User: A methionine on a loop of RimM, a ribosome maturation factor from a Tissierellia bacterium, sits at the heart of the site that this 64-residue minibinder covers.

The target sequence is: MIAIGKLVKAVGLKGEIKLYPYSPEPSCYEGCQVFIDGAGYTLDQFRQHKGMGFMKLAGYETIEDIEHLIDQEVFMQRDDITLEEDEYLITELIGTSVVTEDGEKLGLIQDVLSHGGNDILVVQGQEEILIPMVAEFVTDIDLTTGIIVVRLIEGLR

The starting binder is: GPDVYYVKLGESMEEIFDFLPPVFRERLRKGRMSKKMKEQALKILKEYADRNPEAAELYEELKR

Folding the sequences together gives this model.
């Protein structure tokens, strides 16, 4: 289950809920299943405006119907999230093994420093190493085996 | 919660250079930069110092 945003307040009187999204382009879509506090809901309508989402849940039509959902995180099943080939879930990157092209094990990804889609991998081995997440340095990402291959240059060691 | 849940693999350092100096400044300010990380940050910043004024400024600050 992947957290995609947080419900922040009711909008209007007919059960619309404002979503603070955890991405510039939210993964949810009309008809998808979302999960809030462990319960499943069908997303009937979804729109974006000025970086915020606005959700209508099928069958939830009043403020009373949805007021208990405020301040809750919204989740989707991983399989319902479509990512482009160059996009990776942070939760799936954490804990993967980072090796050089020469086979040197650098450590495990401990964290990802992200500010709007430009990102740095924090790799923890005996030392902490920052690796910019660009193809210039990251030559292979295989989340099935849990291995990321990097090409270190003089400026990264 | 996190600010984002997915990240994108860029092509080159120039695609991320607007982020790179702020990320290093934040880590420095929080005292999370080891000697090895500082050395790595200096090498990265030096590579972009001619093309990015914020990288040049941080490079000179960290080089001391």

How do the two fit together?

Reply: A short binder strand pairs with the target's backbone at Tyr88, the loop after it runs past that methionine, Met133, and two binder helices cover the surface around target Ile120 and Leu130. All structures and outcomes here are computed, and none is measured.

User: What does G10Q+E11Y do?

Reply: Computed binding goes down. Binder Gly10 and Glu11 originally make backbone hydrogen bonds to target Met133, Ala135 and Glu136. A side chain in place of glycine may crowd this loop, but the variant's pose is too uncertain to tell.

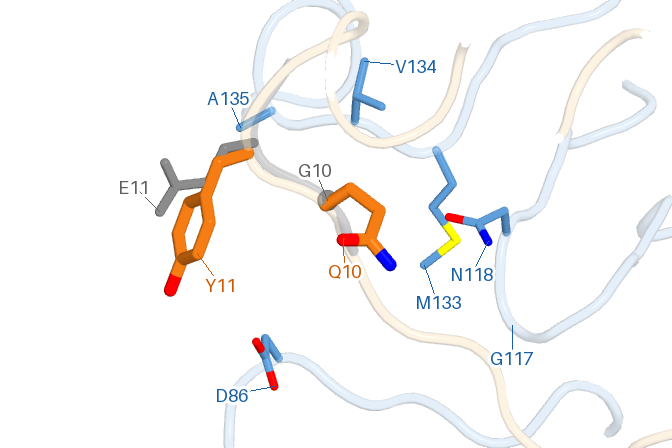
G10Q+E11Y near target Met133, Val134 and Ala135, with old side chains gray, new ones orange and target residues blue. In every panel, a dashed line is a polar contact in that particular model; the text follows the consensus of the predictions, so the two can differ.

User: And P2V+F19E?

Reply: The prediction is about level with the start. Binder Pro2 rests on target Tyr22, and Phe19 on target His115 and Asn118. Without a reliable pose for the variant, this is weak evidence that either is dispensable.

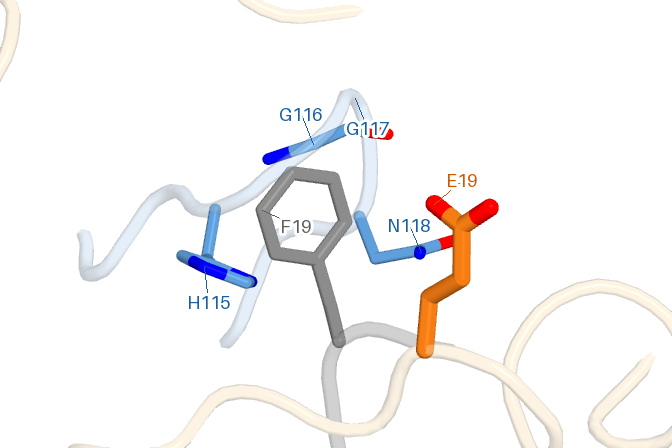
F19E beside target His115 and Asn118.

User: What about P2L+E15V?

Reply: It is a poorer predicted binder. Leucine replaces the proline on target Tyr22, and valine replaces a glutamate that only grazes target Asn118. The pose is again uncertain, so the starting design stays, and the drop is unexplained.

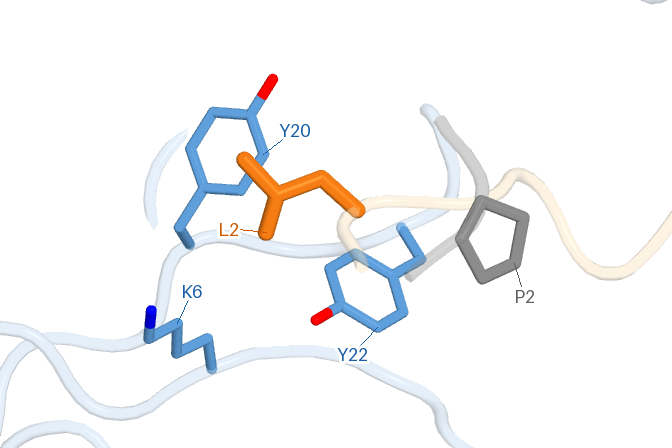
P2L near target Tyr20 and Tyr22.

User: How does V4S+F24Y fare?

Reply: It comes out ahead in the prediction and becomes the best design so far. Binder Ser4, like the valine before it, only brushes target Tyr22 and Ile90, while Tyr24 keeps the ring's contact with target Leu130. Elsewhere, binder Arg27 reaches Leu130 too, and Lys36 gains a salt bridge to target Glu104. Both substitutions add polarity at little apparent cost in packing, but neither can be credited alone.

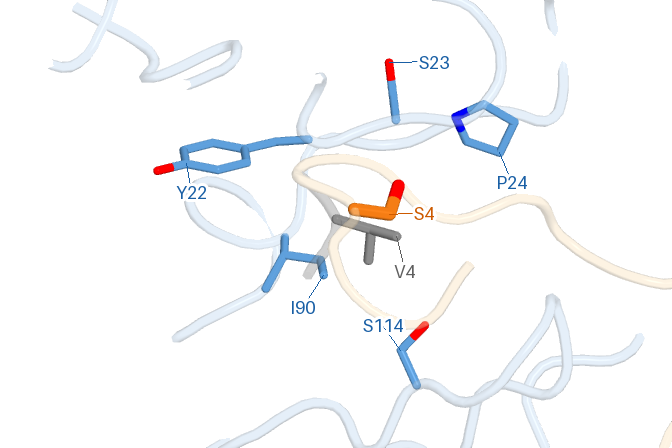
V4S near target Tyr22, Ser23 and Ile90.

User: What if K8R+M13L is added?

Reply: Computed binding goes up, and both are carried forward. Binder Arg8 lies against target Asp86 and Glu87 as lysine does, adding a salt bridge to Asp86. Leu13 retains methionine's contacts with target Pro132 and Phe137. The charge pairing may help, as may a less flexible side chain on that hydrophobic patch.

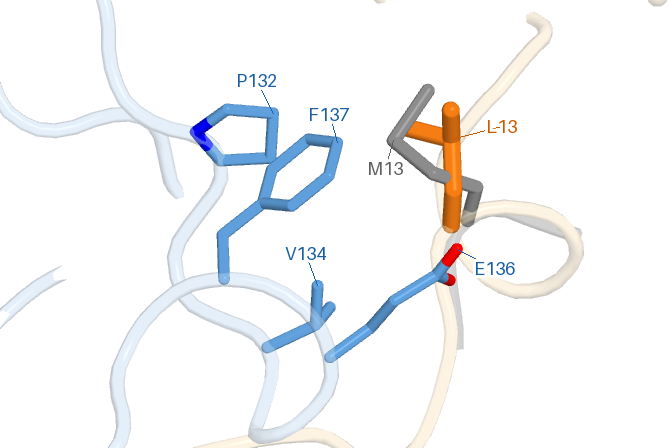
M13L beside target Pro132, Glu136 and Phe137.

User: What happens with L9F+E39R?

Reply: The pair is expected to reduce affinity sharply. Binder Leu9 nestles among target Met133, Val134, Ala135 and Val138. Phenylalanine keeps these neighbors and reaches target Ile141, but binder Arg8 loses its salt bridge. The ring may be too bulky, though position 39, with no lasting target contact in either form, could also contribute.

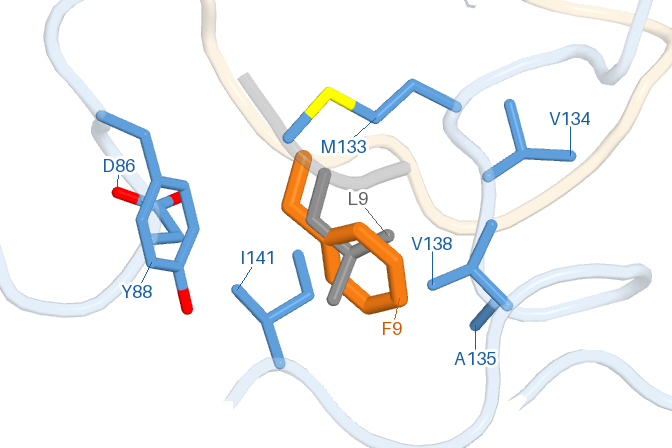
L9F among target Met133, Val134, Val138 and Ile141.

User: And D3L+I16N?

Reply: Computed binding is essentially unchanged, so neither is kept. Binder Leu3 finds target Tyr20, where aspartate has only glancing contacts nearby. Asn16 gives up isoleucine's packing on target Pro132 and Val134 but hydrogen-bonds to target Asn118. Gains and losses may cancel.

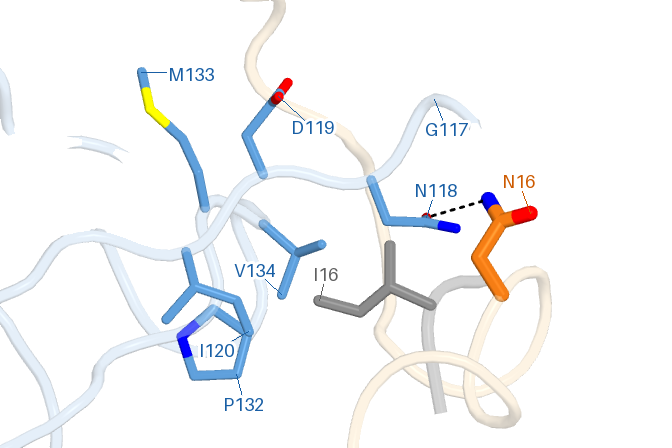
I16N near target Asn118, Pro132 and Val134.

User: What does E15I+R32H give?

Reply: A much poorer predicted binder. Before and after, binder position 15 only skims target Asn118, and position 32 target Glu128. Binder Glu11 loses its backbone bond to target Glu136, but the contacts do not account for so large a drop.

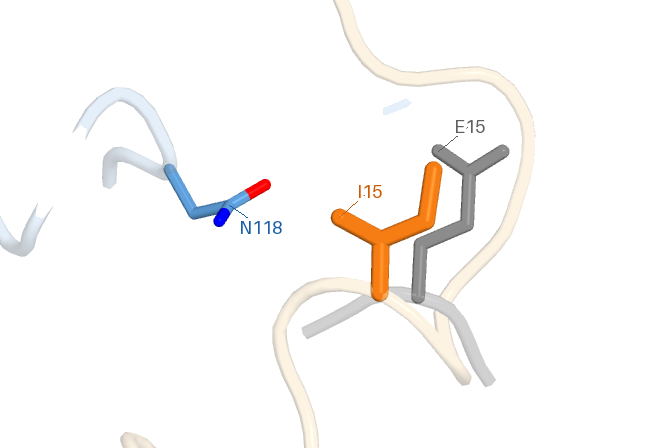
E15I beside target Asn118.

User: How about S34Y+K43E?

Reply: It falls far behind in the prediction, and the pose shifts. Binder Tyr34 lies on target Leu106, Ile129 and Leu152, abandoning serine's hydrogen bond to the backbone of target Glu128. Glu43 loses lysine's bonds to the backbone of target Glu154 and Gly155. An acid probably suits those carbonyls poorly, and the large ring may displace the binder.

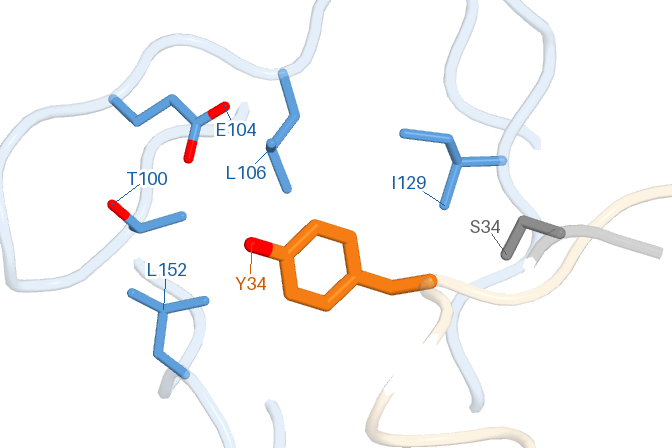
S34Y near target Leu106, Ile129 and Leu152, with the old binder laid onto the new pose.

User: What about Y6F+V7I?

Reply: The prediction hardly moves, and neither is adopted. Binder Phe6 keeps tyrosine's packing on target Ser23, Leu83, Glu87 and Leu89, losing a hydrogen bond to the backbone of target Glu25. Ile7 preserves the strand pairing with target Tyr88 and extends to Leu93, Val112 and Met133, without a net gain.

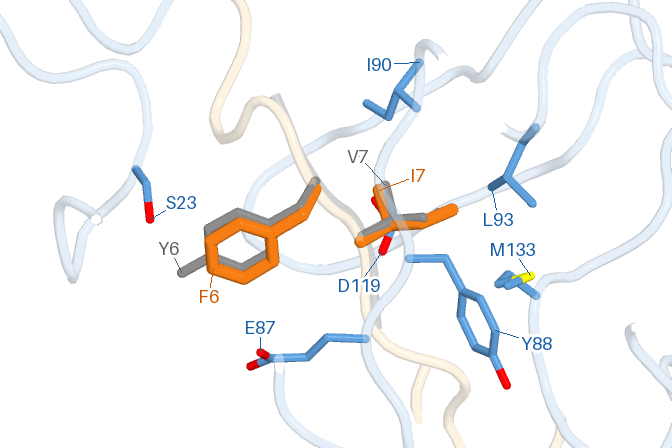
Y6F+V7I near target Glu87, Tyr88, Leu93 and Met133.

User: And Y5P+S34G?

Reply: This is a better predicted binder and becomes the best design so far. Binder Pro5 sheds tyrosine's contacts with target Ile2, Ile4 and Ser27, but rests on target Ala3 and Tyr22 and keeps the backbone bond to Ile90. Binder Ser4 and Tyr6 now also lean on Tyr22. Gly34 drops serine's bond to target Glu128. Proline may steady the entry to the strand, or glycine may ease the turn before the second helix.

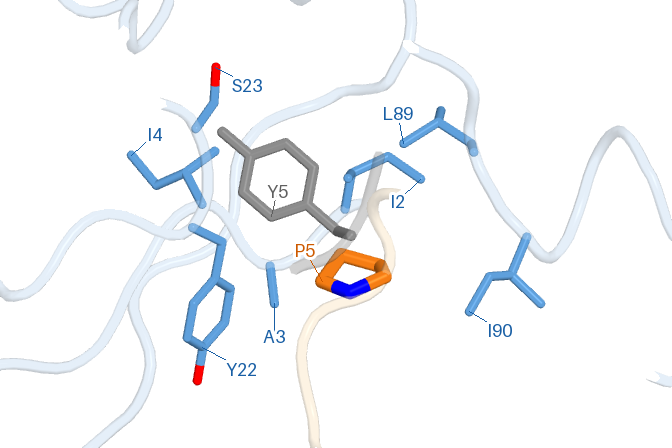
Y5P near target Ala3, Tyr22 and Ile90.

User: What does E11P+F19Y do?

Reply: Computed binding holds steady, and neither is retained. Binder Pro11, lacking an amide hydrogen, loses the backbone bond to target Glu136, though Ser12 now touches that residue. Tyr19 keeps target His115 and Asn118 but leaves Leu113, Ser114 and Ile120. These losses seem tolerable together.

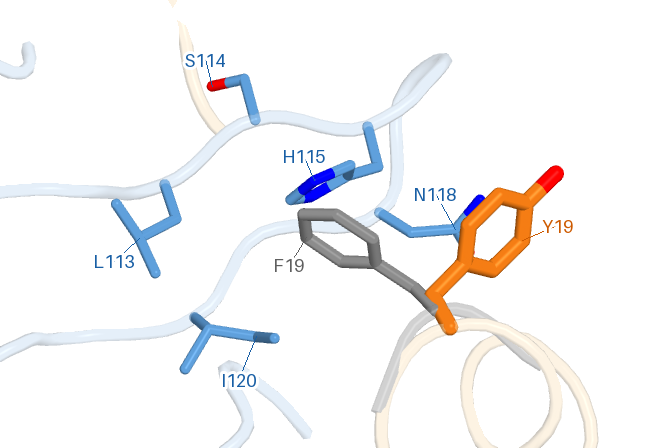
F19Y near target Leu113, His115, Asn118 and Ile120.

User: And E11Y+V23M?

Reply: Computed binding goes down steeply. Binder Tyr11 also loses the bond to target Glu136, but since the proline variant tolerates that, it is an unlikely sole cause. Met23 extends valine's contact with target Leu113 to Ile120, while binder Phe19 loses Leu113. Crowding is possible, though both variants carrying Tyr11 fall behind.

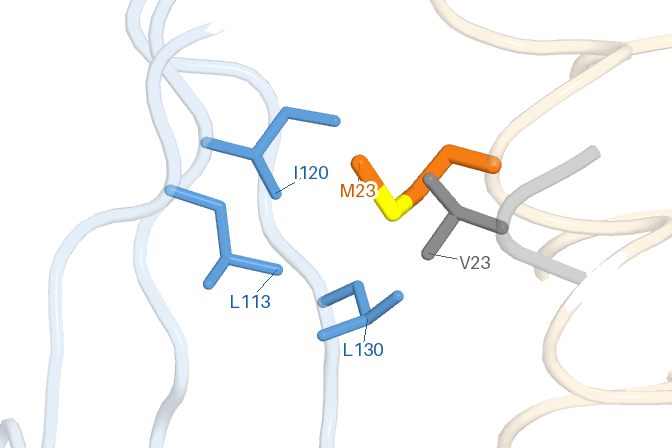
V23M beside target Leu113, Ile120 and Leu130.

User: How does E11Q+K36E compare?

Reply: It comes out behind in the prediction. Binder Gln11 keeps the backbone bond to target Glu136. Glu36 forfeits lysine's salt bridge to target Glu104 and its packing on Leu106, Ile129 and Leu152, and puts a negative charge beside target Glu127. That reversal is the likelier cause.

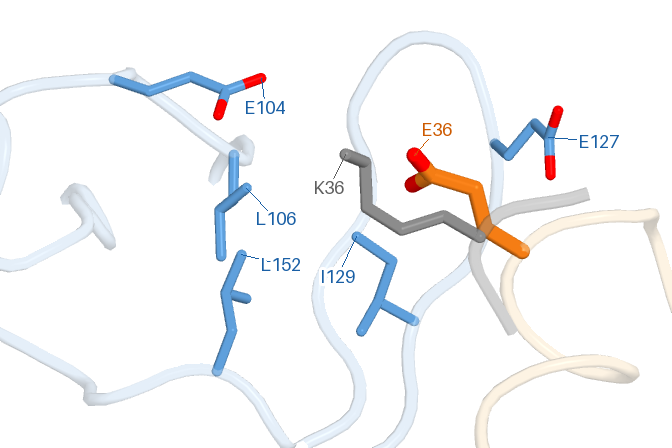
K36E near target Glu104, Leu106 and Glu127.

User: What about V7A+I16L?

Reply: No real change in affinity is expected, so both are set aside. Binder Ala7 loses valine's packing on target Tyr88 and Ile90, but touches Met133 and keeps the strand pairing. Leu16 stays on target Asn118 and Pro132, trading Asp119 for Ile120.

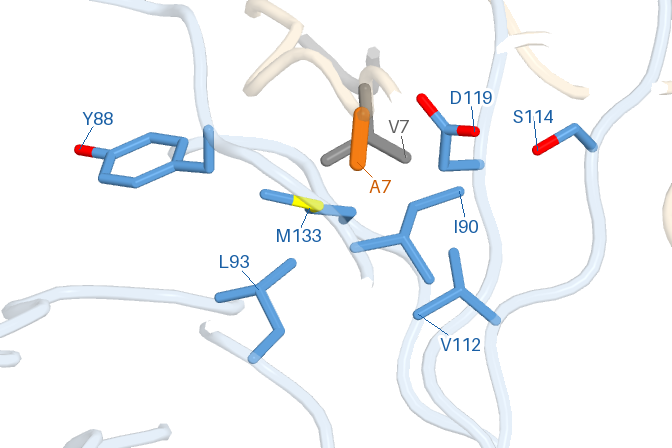
V7A near target Tyr88, Ile90 and Met133.

User: And P5L+L13I?

Reply: The pair is expected to reduce affinity. Binder Leu5 regains a backbone bond to target Tyr22, but Ser4 and Tyr6 come off that ring. Ile13 holds target Phe137 while losing Pro132. Losing proline's rigidity or branching close to the backbone at position 13 could be responsible.

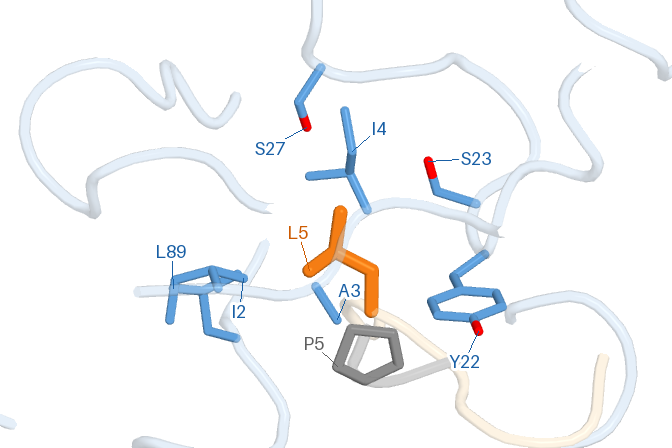
P5L near target Ala3, Tyr22 and Leu89.

User: What does V7A+L9V give?

Reply: It draws level in the prediction and is not carried forward. Binder Ala7 again keeps its backbone bond to target Tyr88. Val9 loses leucine's reach to target Val138, but touches Tyr88 and stays on Met133, Val134 and Ala135. This pocket appears to accept a smaller aliphatic residue.

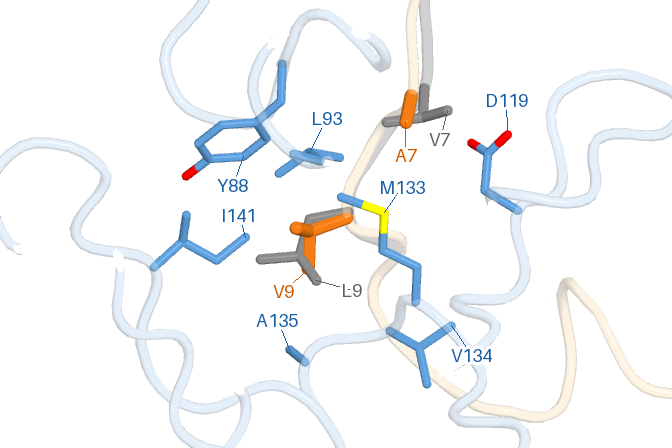
V7A+L9V near target Tyr88, Met133 and Val134.

User: And L13R+E47F?

Reply: Computed binding goes down a long way. Binder Arg13 leaves target Pro132 and Phe137, loses the backbone bond to Glu136, and only grazes Gly117 and Asn118. Phe47, replacing a glutamate with no lasting contact, settles on target Glu136 and Phe137. A charge probably suits leucine's hydrophobic patch poorly, though the new ring may also compete for it.

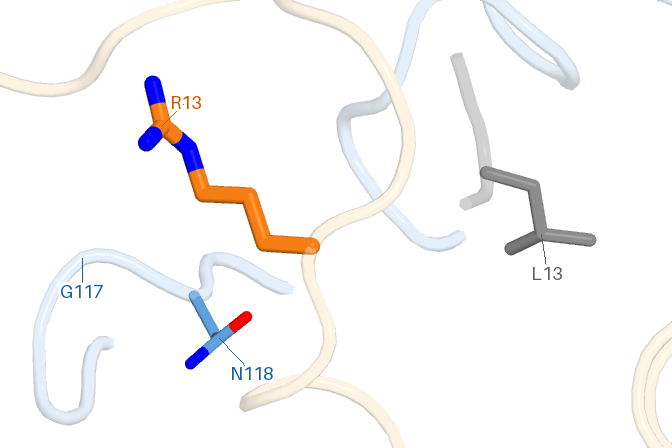
L13R near target Gly117 and Asn118, with the old binder laid onto the new pose.

User: Which design is best overall?

Reply: The one carrying V4S+Y5P+K8R+M13L+F24Y+S34G. It is a far better predicted binder than the start, with a confidently modelled interface.

Its sequence is: GPDSPYVRLGESLEEIFDFLPPVYRERLRKGRMGKKMKEQALKILKEYADRNPEAAELYEELKR

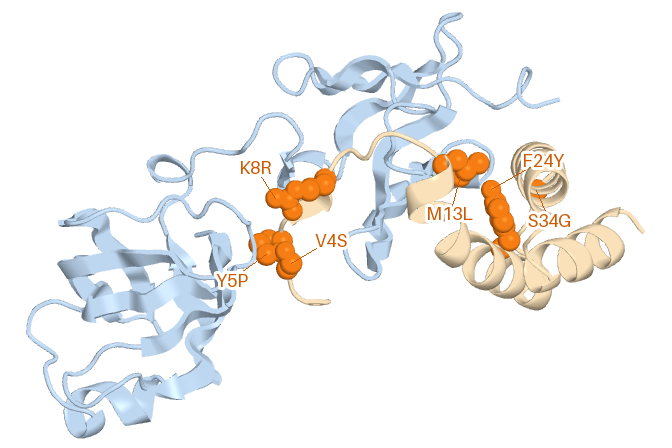
The final complex, with the target pale blue, the binder pale orange and side chains that differ from the start as orange spheres.

User: What does this target want from a binder?

Reply: The predictions favor backbone pairing from binder positions 5, 7, 9 and 10 to target Ile90, Tyr88, Asp86 and the Met133 loop. Along that stretch they favor proline at 5, an aromatic ring at 6, modest aliphatic side chains at 7 and 9, and glycine at 10. On the first helix, Leu13 suits target Pro132 and Phe137, while rings at 19 and 24 cover target His115 and Leu130. Positive side chains at binder positions 8, 27 and 36 meet the target's acidic residues, and Lys43 bonds to its backbone.

The predictions disfavor variants with bulky rings at binder positions 9, 11 or 34, arginine at 13, or acids at 36 or 43. Because the substitutions come in pairs, each preference is an inference, and extra contacts alone do not reliably improve computed binding.